Antibody Fv design against a GntR family regulator

The target is a bacterial GntR family transcriptional regulator, with the sequence: MDQYTEAHVFVAAIRILENQRKRPPTIEETCEMISISLEAGYALCRKLKEKGIVRTVEGNFGVKLFVEDHLRIEELPRGEKKNDLAQELAEFQKKQQNKNKKVEAIQEELARKRHAKFAEIEAKLKKELLKK

The starting Fv, numbered sequentially along its heavy (H:) and light (L:) chains, is: VH: EVQLQESGPSLVKPSQTLSLTCSVTGDSITRGSWSWIRKFPGNKLEYMGYISSFGKTYYHPSLKSRISITRDTSKNQHYLQLSSVTTEDTATYYCANFLGRYWGEGTLVTVSA VL: DIVLTQSPATLSVTPGDSVSLSCRASQSVRDVLHWYQQKSHESPRLLIKYASTLASGIPSRFSGSGSGTDFTLSINSVETEDFGMYFCQQQLFSPKTFGGGTKLEIK

Structure prediction before any mutation:
């Protein structure tokens, strides 16, 4: 499961639990719902908090969860390497910057392709009209 | 104020079962997850396992065949049982919450013939 | 299991000195590393969580740094109450593991 999908599942669990219980859920409740260990849940929560996706409030025994900005999930990498997660932290920031630049470049390329396609179709129609 | 207190026998014979109780005051144990940690002579700490707020347990693989962590929410207590002990299980045993903010005072358990 | 190696084993200092304690992991634990203090005949006390976050009620002379495999606990201007054992703990992988400890003692 890639980081993008993990974040969405975690956020979805927070939202479902909050709606059902009429209060913010704890990390423990969230982990139970999505069937992950407390270790994994705290690690994921830490990452999402650093990215501004979730916010936390510490209690006596546990941590209450709030969704801060789910739109920041779009900044997370897709296509995870499960066995090397710890090794990939140093590269995370570089991938995030490249991802944002690449998305912008892709959007610009798609816009150019649409314009080129329209121009090609117009030229073909114009050429056909001139023959007849 | 949240407080944890370990209790149980300080001397256990080899091959017997070590049984300890952690009593929690100041809040309900159903609101957190609870750990057992032991410190061997020579200052070596070992995380033994924990019981979650919903009752599910997680154990150190080397102890999995001998360890049991349980709880009684009505007494606000959780428990450690370690079967088939040897002198190598001599240690100070601590209970703590999962995040390590609250610890009991610790209890020395000596395993000796 | 992740092995945490703490160095030095013993550090003798005079109150007022500033010190650094090292913890090295056998593989990356990202920032999921905590520091505990344990004074003689007391229970461990959480000092630093997640490599660099000061735990509630801990004096600002304590600080932590590092990520991946190399971590440092720093004490700026050691006070007499700071002498004792210091342990690092990783919590990213099961089983959770502790370092062997560093003893901070008065010179």
């Amino acid at each position: 499961m890639d980081q993008y999908t993990e974040a969405h599942v975690f956020v979805a669990a927070i939202r479902i639990l909050e709606n059902q219980r009429k209060r913010p859920p704890t990390i423990e409740e969230t982990c139970e719902m999505i069937s992950i260990s407390l270790e994994a849940g705290y690690a994921l929560c830490r990452k999402l908090k650093e990215k501004g996706i979730v916010r936390t409030v510490e209690g006596n025994f546990g941590v209450k969860l709030f969704v801060e900005d789910h739109l920041r999930i779009e900044e997370l990498p897709r296509g995870e390497k499960k066995n090397d997660l710890a090794q990939e932290l140093a590269e995370f920031q570089k991938k995030q910057q490249n991802k944002n630049k690449k998305v912008e470049a892709i959007q610009e390329e798609l816009a150019r392709k649409r314009h080129a396609k329209f121009a090609e179709i117009e030229a073909k129609l114009k050429k056909e009209l001139l023959k007849k | 104020e949240v407080q944890l207190q370990e209790s149980g026998p300080s001397l256990v014979k080899p091959s017997q079962t070590l049984s300890l109780t952690c009593s929690v005051t100041g809040d309900s144990i159903t609101r957190g997850s609870w750990s057992w940690i032991r410190k061997f002579p020579g200052n070596k700490l070992e995380y033994m396992g924990y019981i979650s707020s919903f009752g599910k347990t997680y154990y150190h693989p080397s102890l999995k065949s001998r360890i049991s962590i349980t709880r009684d929410t009505s007494k606000n207590q959780h428990y450690l049982q370690l079967s088939s002990v040897t002198t190598e299980d001599t240690a100070t045993y601590y209970c703590a919450n999962f995040l390590g903010r609250y610890w009991g005072e610790g209890t020395l358990v000596t395993v000796s013939a | 299991d992740i092995v945490l190696t703490q160095s030095p084993a013993t550090l003798s200092v005079t109150p007022g000195d500033s010190v650094s304690l090292s913890c090295r992991a056998s593989q990356s634990v990202r920032d999921v590393l905590h520091w505990y203090q344990q004074k003689s005949h007391e229970s461990p006390r959480l000092l630093i969580k997640y490599a660099s976050t000061l735990a509630s009620g801990i004096p600002s002379r304590f600080s932590g740094s590092g990520s991946g495999t190399d971590f440092t606990l720093s004490i700026n201007s050691v006070e007499t109450e700071d002498f004792g054992m210091y342990f690092c703990q990783q919590q990213l992988f099961s089983p959770k593991t502790f370092g062997g400890g560093t003893k901070l003692e008065i010179k």

All structures and binding effects described here are computed predictions that only experiments could confirm.

The first mutant combines H:R31S with H:S53H, and the modelled interface improves greatly. In CDR-H1, arginine only grazes the target's E28 and F61 (target residues carry no prefix), whereas serine lies against F61 and forms a backbone-to-backbone hydrogen bond with G62. In CDR-H2, histidine trades serine's hydrogen bond to E28 for one to T26 and rests against T26, E28 and E29. The pose shifts, bringing H:F54 onto E28 and breaking the L:K49 salt bridge to E58. A closer fit of both loops may explain the gain, though their shares cannot be separated. This mutant becomes the working design.

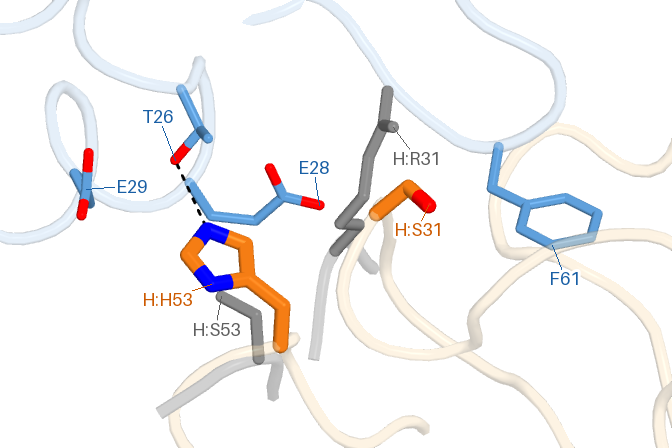
H:R31S and H:S53H are shown near T26, E28, E29 and F61, with old side chains gray, new ones orange and target residues blue. Only one of the repeated predictions is pictured each time, with dashes for its possible hydrogen bonds; some don't hold up in repeat predictions, and the text doesn't count them.

With H:D27L and L:K96H, the Fv is predicted to bind much more weakly. Leucine touches N60 but cannot reproduce aspartate's hydrogen bond to it, and in the shifted pose F61 loses contact with this position and with H:V2, H:V24 and H:W34. New interactions, including a hydrogen bond from L:H96 to E39, apparently fail to compensate. Neither edit is kept.

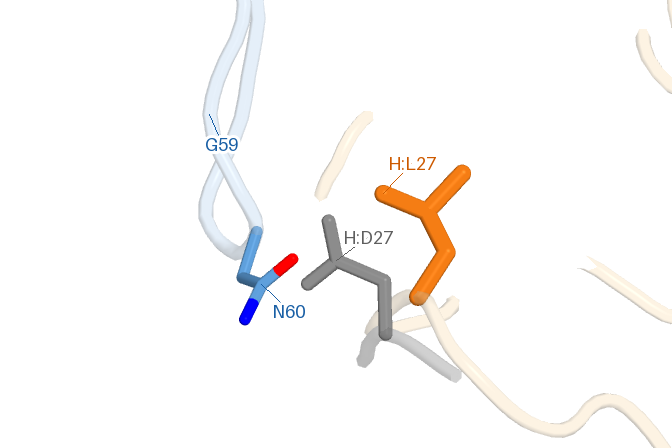
H:D27L is shown beside G59 and N60, with the old binder superimposed on the new pose.

L:R30E improves the modelled interface. The original CDR-L1 arginine places a positive charge near K47, and glutamate turns this likely repulsion into a salt bridge. The edit joins the working design.

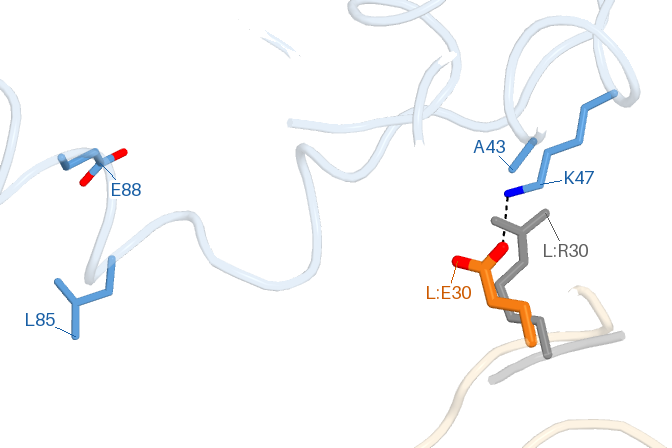
L:R30E is shown with A43, K47, L85 and E88.

Under L:V32F, in the same loop, the modelled interface deteriorates sharply. Valine makes only marginal contact with A43, and the mutant cannot be placed reliably on the target. The larger ring may not fit the loop as it stands, so valine stays.

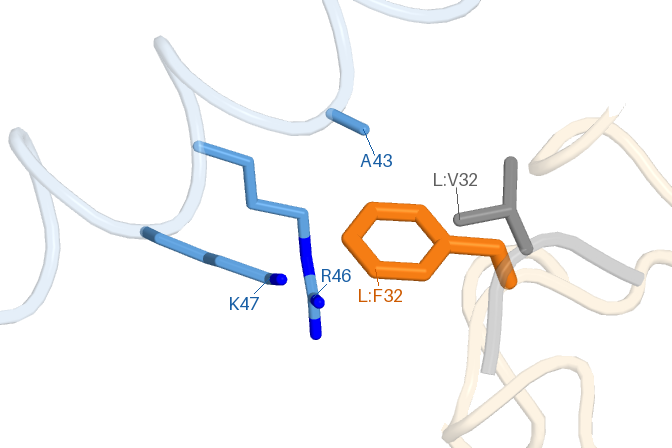
L:V32F is shown with A43, R46 and K47.

Pairing L:D31Y with L:V32F gives a mutant predicted to bind more tightly than the working design. Tyrosine gives up aspartate's salt bridge to R46, but lies against R46 and E50 and hydrogen-bonds to the latter. Phenylalanine now covers A43, R46 and K47, plausibly because long charged side chains also offer nonpolar surface to a ring. Only L:D31Y distinguishes this mutant from the preceding one, so the phenylalanine appears to depend on its neighbour. Both edits are carried forward.

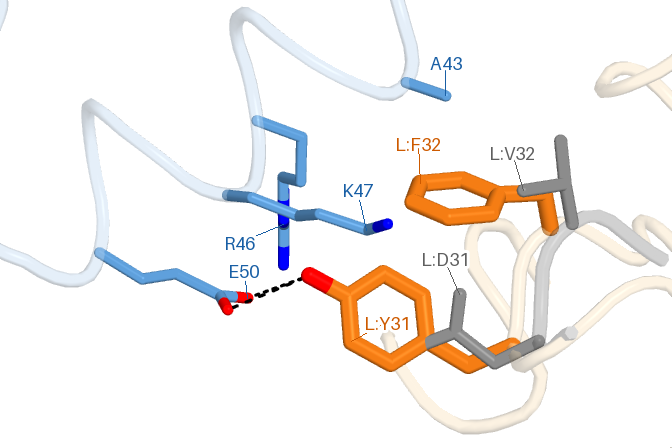
L:D31Y and L:V32F are shown with A43, R46, K47 and E50.

The reversion L:Y31D, together with L:F93Y, makes predicted binding far weaker. It removes the ring lying on R46 and E50, while the CDR-L3 edit alters a residue that scarcely reaches E39. No dependable pose emerges, as happened before with L:D31 beside L:F32, although L:F93Y may contribute. Both edits are dropped.

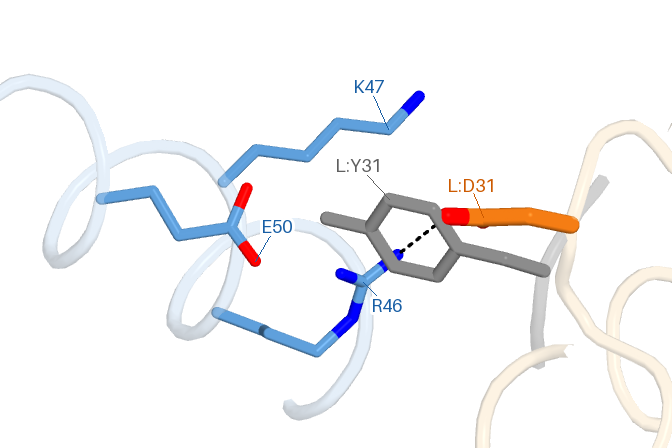
L:Y31D is shown with R46, K47 and E50.

L:K96R leaves the modelled interface about as good as before. Arginine preserves this CDR-L3 position's contact with E39 and adds a salt bridge to it, while H:S52 loses contact with E28. The new bridge brings no clear net benefit, and lysine is retained.

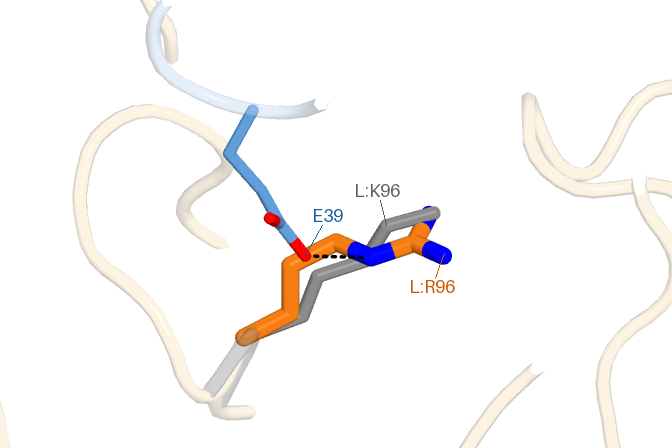
L:K96R is shown beside E39, with the old binder superimposed on the new pose.

When H:S33Q and H:Y50E are introduced, the modelled interface deteriorates severely. In the working design, H:S33 hydrogen-bonds to E28 and H:Y50 rests on L38. The mutant has no reliable placement, but glutamine may crowd the serine's site, and glutamate may be repelled by nearby E39. Neither is adopted.

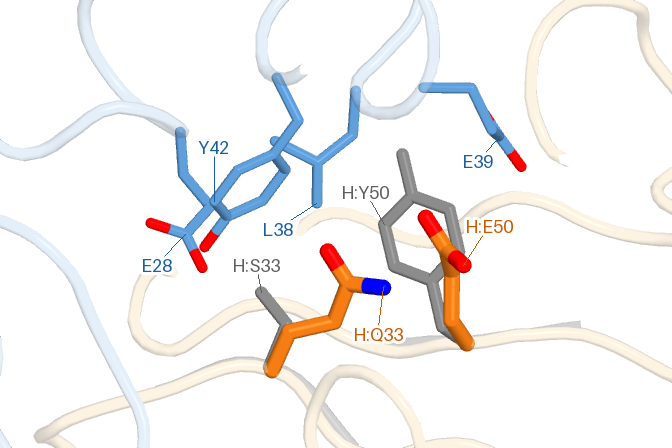
H:S33Q and H:Y50E are overlaid on the earlier pose, with E28, L38, E39 and Y42.

The mutant carrying H:F98L and L:S28N is predicted to bind far more weakly, and its pose is uncertain. H:F98, in CDR-H3, sits against L38, E39 and Y42, whereas L:S28 has no consistent target contact. Loss of the aromatic ring is therefore the likelier cause, though it is not tested alone. The working design is unchanged.

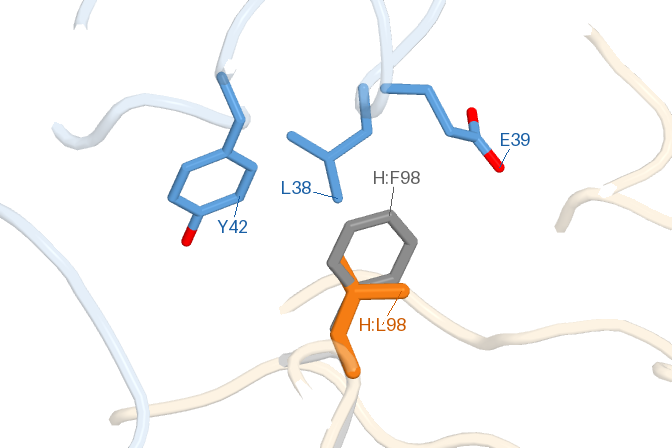
H:F98L is overlaid on the earlier pose, with L38, E39 and Y42.

Predicted binding is essentially unaffected by L:L33V. Neither side chain engages the target consistently at this CDR-L1 position, which fits the neutral result. Leucine remains.

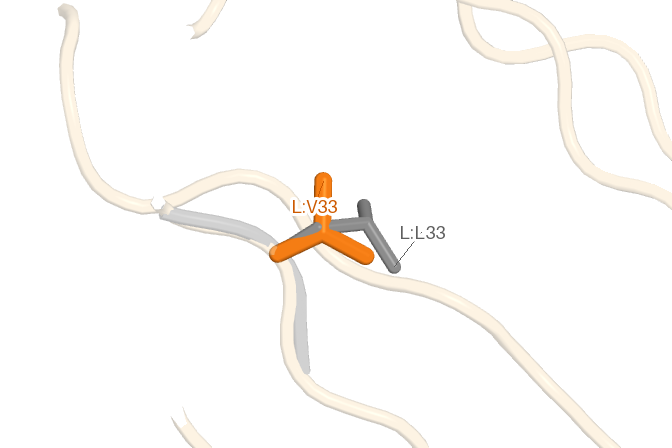
L:L33V is shown, with no target residue close enough to draw.

H:N97Y with L:S94Y causes a large deterioration of the modelled interface. The asparagine only brushes N60 and F61, and the serine S37 and E39. Light contact need not mean room for a tyrosine, but without a trustworthy pose, crowding is conjecture. Both edits are discarded.

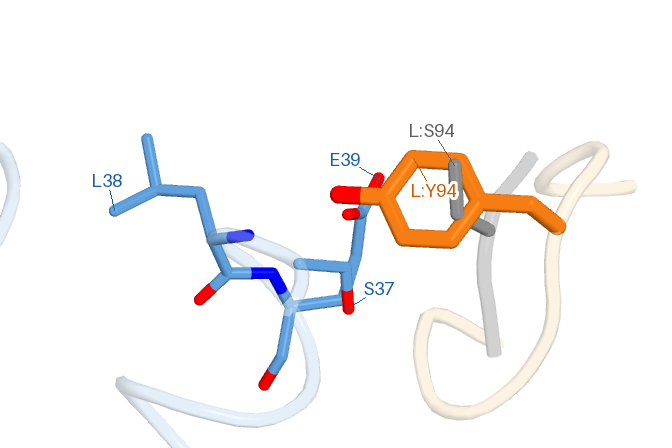
L:S94Y is overlaid on the earlier pose, with S37, L38 and E39.

L:Q91V alone is predicted to weaken binding greatly. The CDR-L3 glutamine lies against E39, and the valine mutant finds no well-defined pose. A short, branched, nonpolar side chain may be a poor substitute beside this acidic residue, and glutamine is kept.

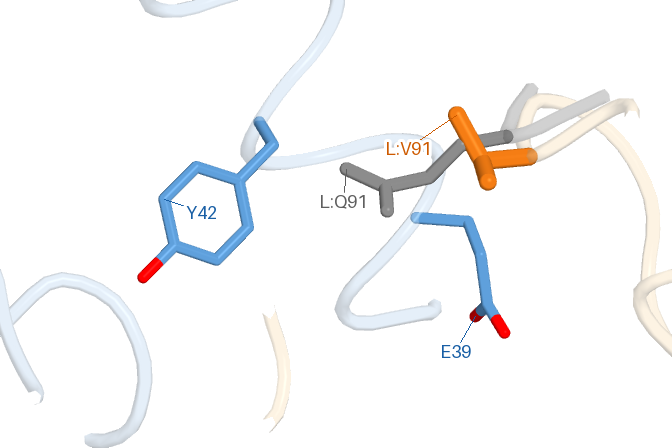
L:Q91V is overlaid on the earlier pose, with E39 and Y42.

Combining H:Y102K and L:F32L makes the modelled interface much worse. H:Y102 hydrogen-bonds to N60 and contacts both N60 and F61, while L:F32 spans A43, R46 and K47. The mutant thus loses aromatic rings at separate patches and cannot be positioned with confidence. Either loss could be responsible, and neither edit is retained.

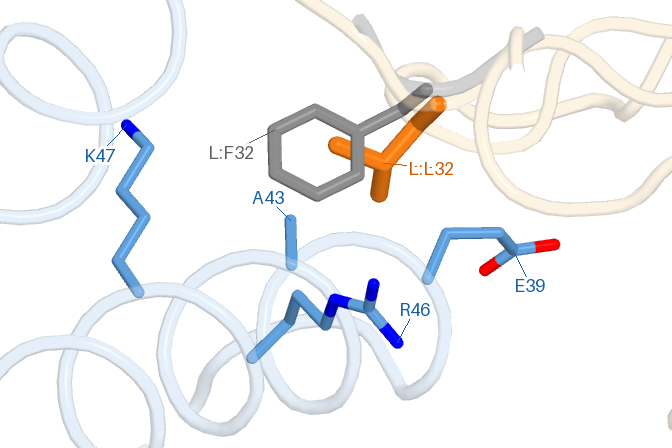
L:F32L is overlaid on the earlier pose, with E39, A43, R46 and K47.

With L:F32V and L:Y50L, much weaker binding is predicted and the pose is unresolved. Both original rings touch R46, from CDR-L1 and CDR-L2 respectively. Smaller aliphatic residues probably cover this helix less well, although the two effects are confounded. Both rings stay.

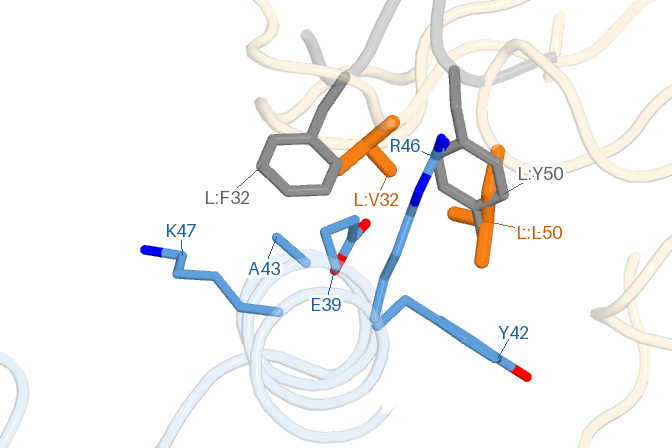
L:F32V and L:Y50L are shown with E39, Y42, A43, R46 and K47.

For H:H53V with H:F98M, the modelled interface deteriorates greatly, leaving no credible pose. Valine cannot supply histidine's hydrogen bond to T26, and methionine lacks the flat face that phenylalanine presents to L38, E39 and Y42. The result agrees with a preference for a ring at H:98 without isolating it. The pair is rejected.

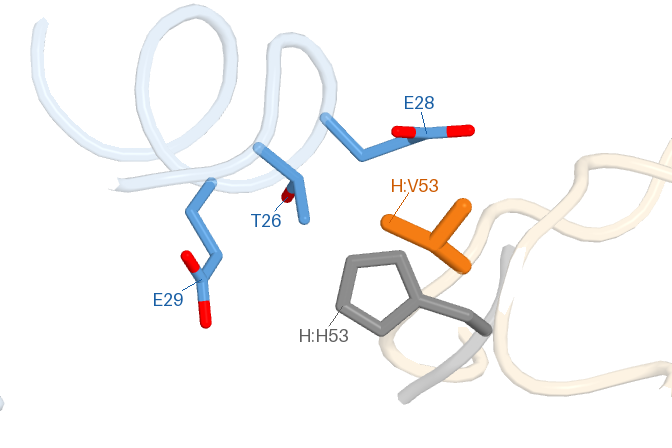
H:H53V is overlaid on the earlier pose, with T26, E28 and E29.

A mutant bearing H:G32D and L:Q91V is predicted to bind much more weakly. It adopts a different pose, in which valine touches E39 and makes a backbone hydrogen bond to S37. Aspartate has no steady contact where glycine skimmed E28 and F61. Since L:Q91V is already damaging alone, the effect of H:G32D is unclear. Neither is carried forward.

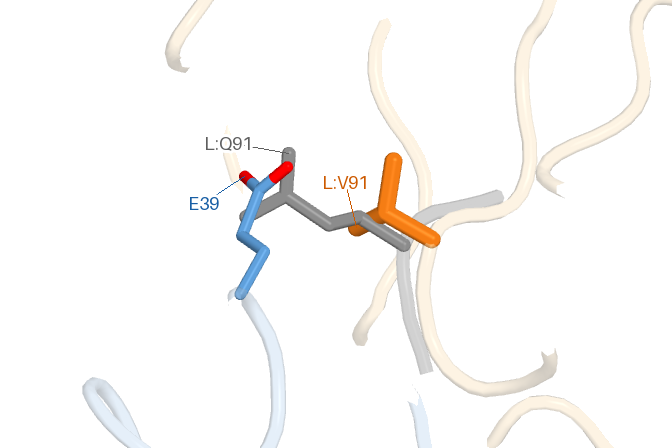
L:Q91V is shown beside E39, with the old binder superimposed on the new pose.

H:D27E and H:Y50R together weaken predicted binding severely, and no reliable complex is obtained. Glutamate keeps aspartate's charge, but its length may disturb the hydrogen bond to N60 and the contact with F61. Arginine may match hydrophobic L38 less well than tyrosine does. Both edits are set aside.

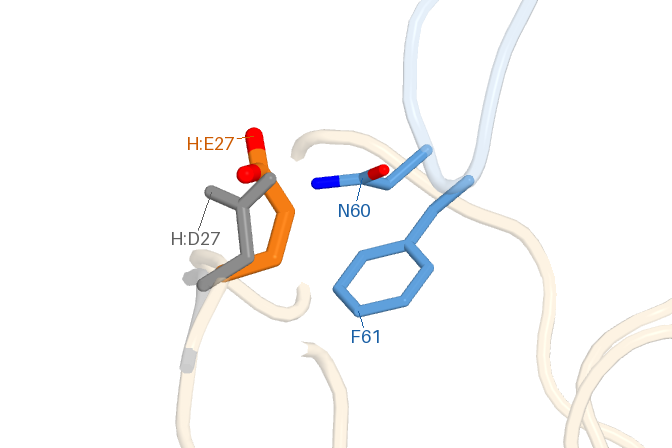
H:D27E is overlaid on the earlier pose, with N60 and F61.

The best design overall carries H:R31S, H:S53H, L:R30E, L:D31Y and L:V32F. Its interface is modelled with confidence, and it is predicted to bind far more tightly than the starting Fv. Its sequence is: VH: EVQLQESGPSLVKPSQTLSLTCSVTGDSITSGSWSWIRKFPGNKLEYMGYISHFGKTYYHPSLKSRISITRDTSKNQHYLQLSSVTTEDTATYYCANFLGRYWGEGTLVTVSA VL: DIVLTQSPATLSVTPGDSVSLSCRASQSVEYFLHWYQQKSHESPRLLIKYASTLASGIPSRFSGSGSGTDFTLSINSVETEDFGMYFCQQQLFSPKTFGGGTKLEIK

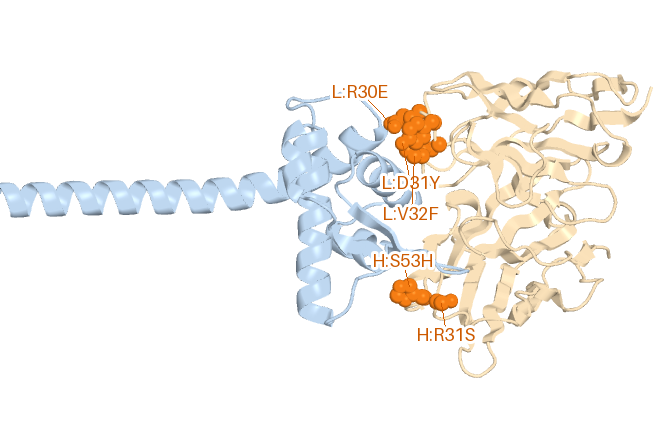
The final complex is shown with the target pale blue, the binder pale orange and side chains that differ from the start as orange spheres.

The predictions favor a binder that combines aromatic packing with well-placed polar groups. The target's N60–G62 loop is best met by hydrogen bonds from H:D27, H:Y102 and the backbone of a small H:S31, with H:V2, H:V24 and H:W34 around F61. The T26–E32 stretch suits hydrogen-bonding H:S33 and H:H53, aromatic H:F54 and positive H:K56, which pairs with E32. Around L38, E39 and Y42, the preferred design offers rings at H:50 and H:98, hydrophobic H:L99, glutamine at L:91 and either lysine or arginine at L:96. The A43–E50 helical face favors an acid at L:30 opposite K47, and the aromatic pair L:Y31 and L:F32 alongside L:Y50.

The predictions argue against a positive charge beside K47, valine at L:91, and phenylalanine at L:32 next to aspartate at L:31. Less directly, because the evidence comes from paired edits, they also disfavor replacing interface rings with non-aromatic residues, disturbing H:D27, or enlarging H:S33, H:N97 and L:S94.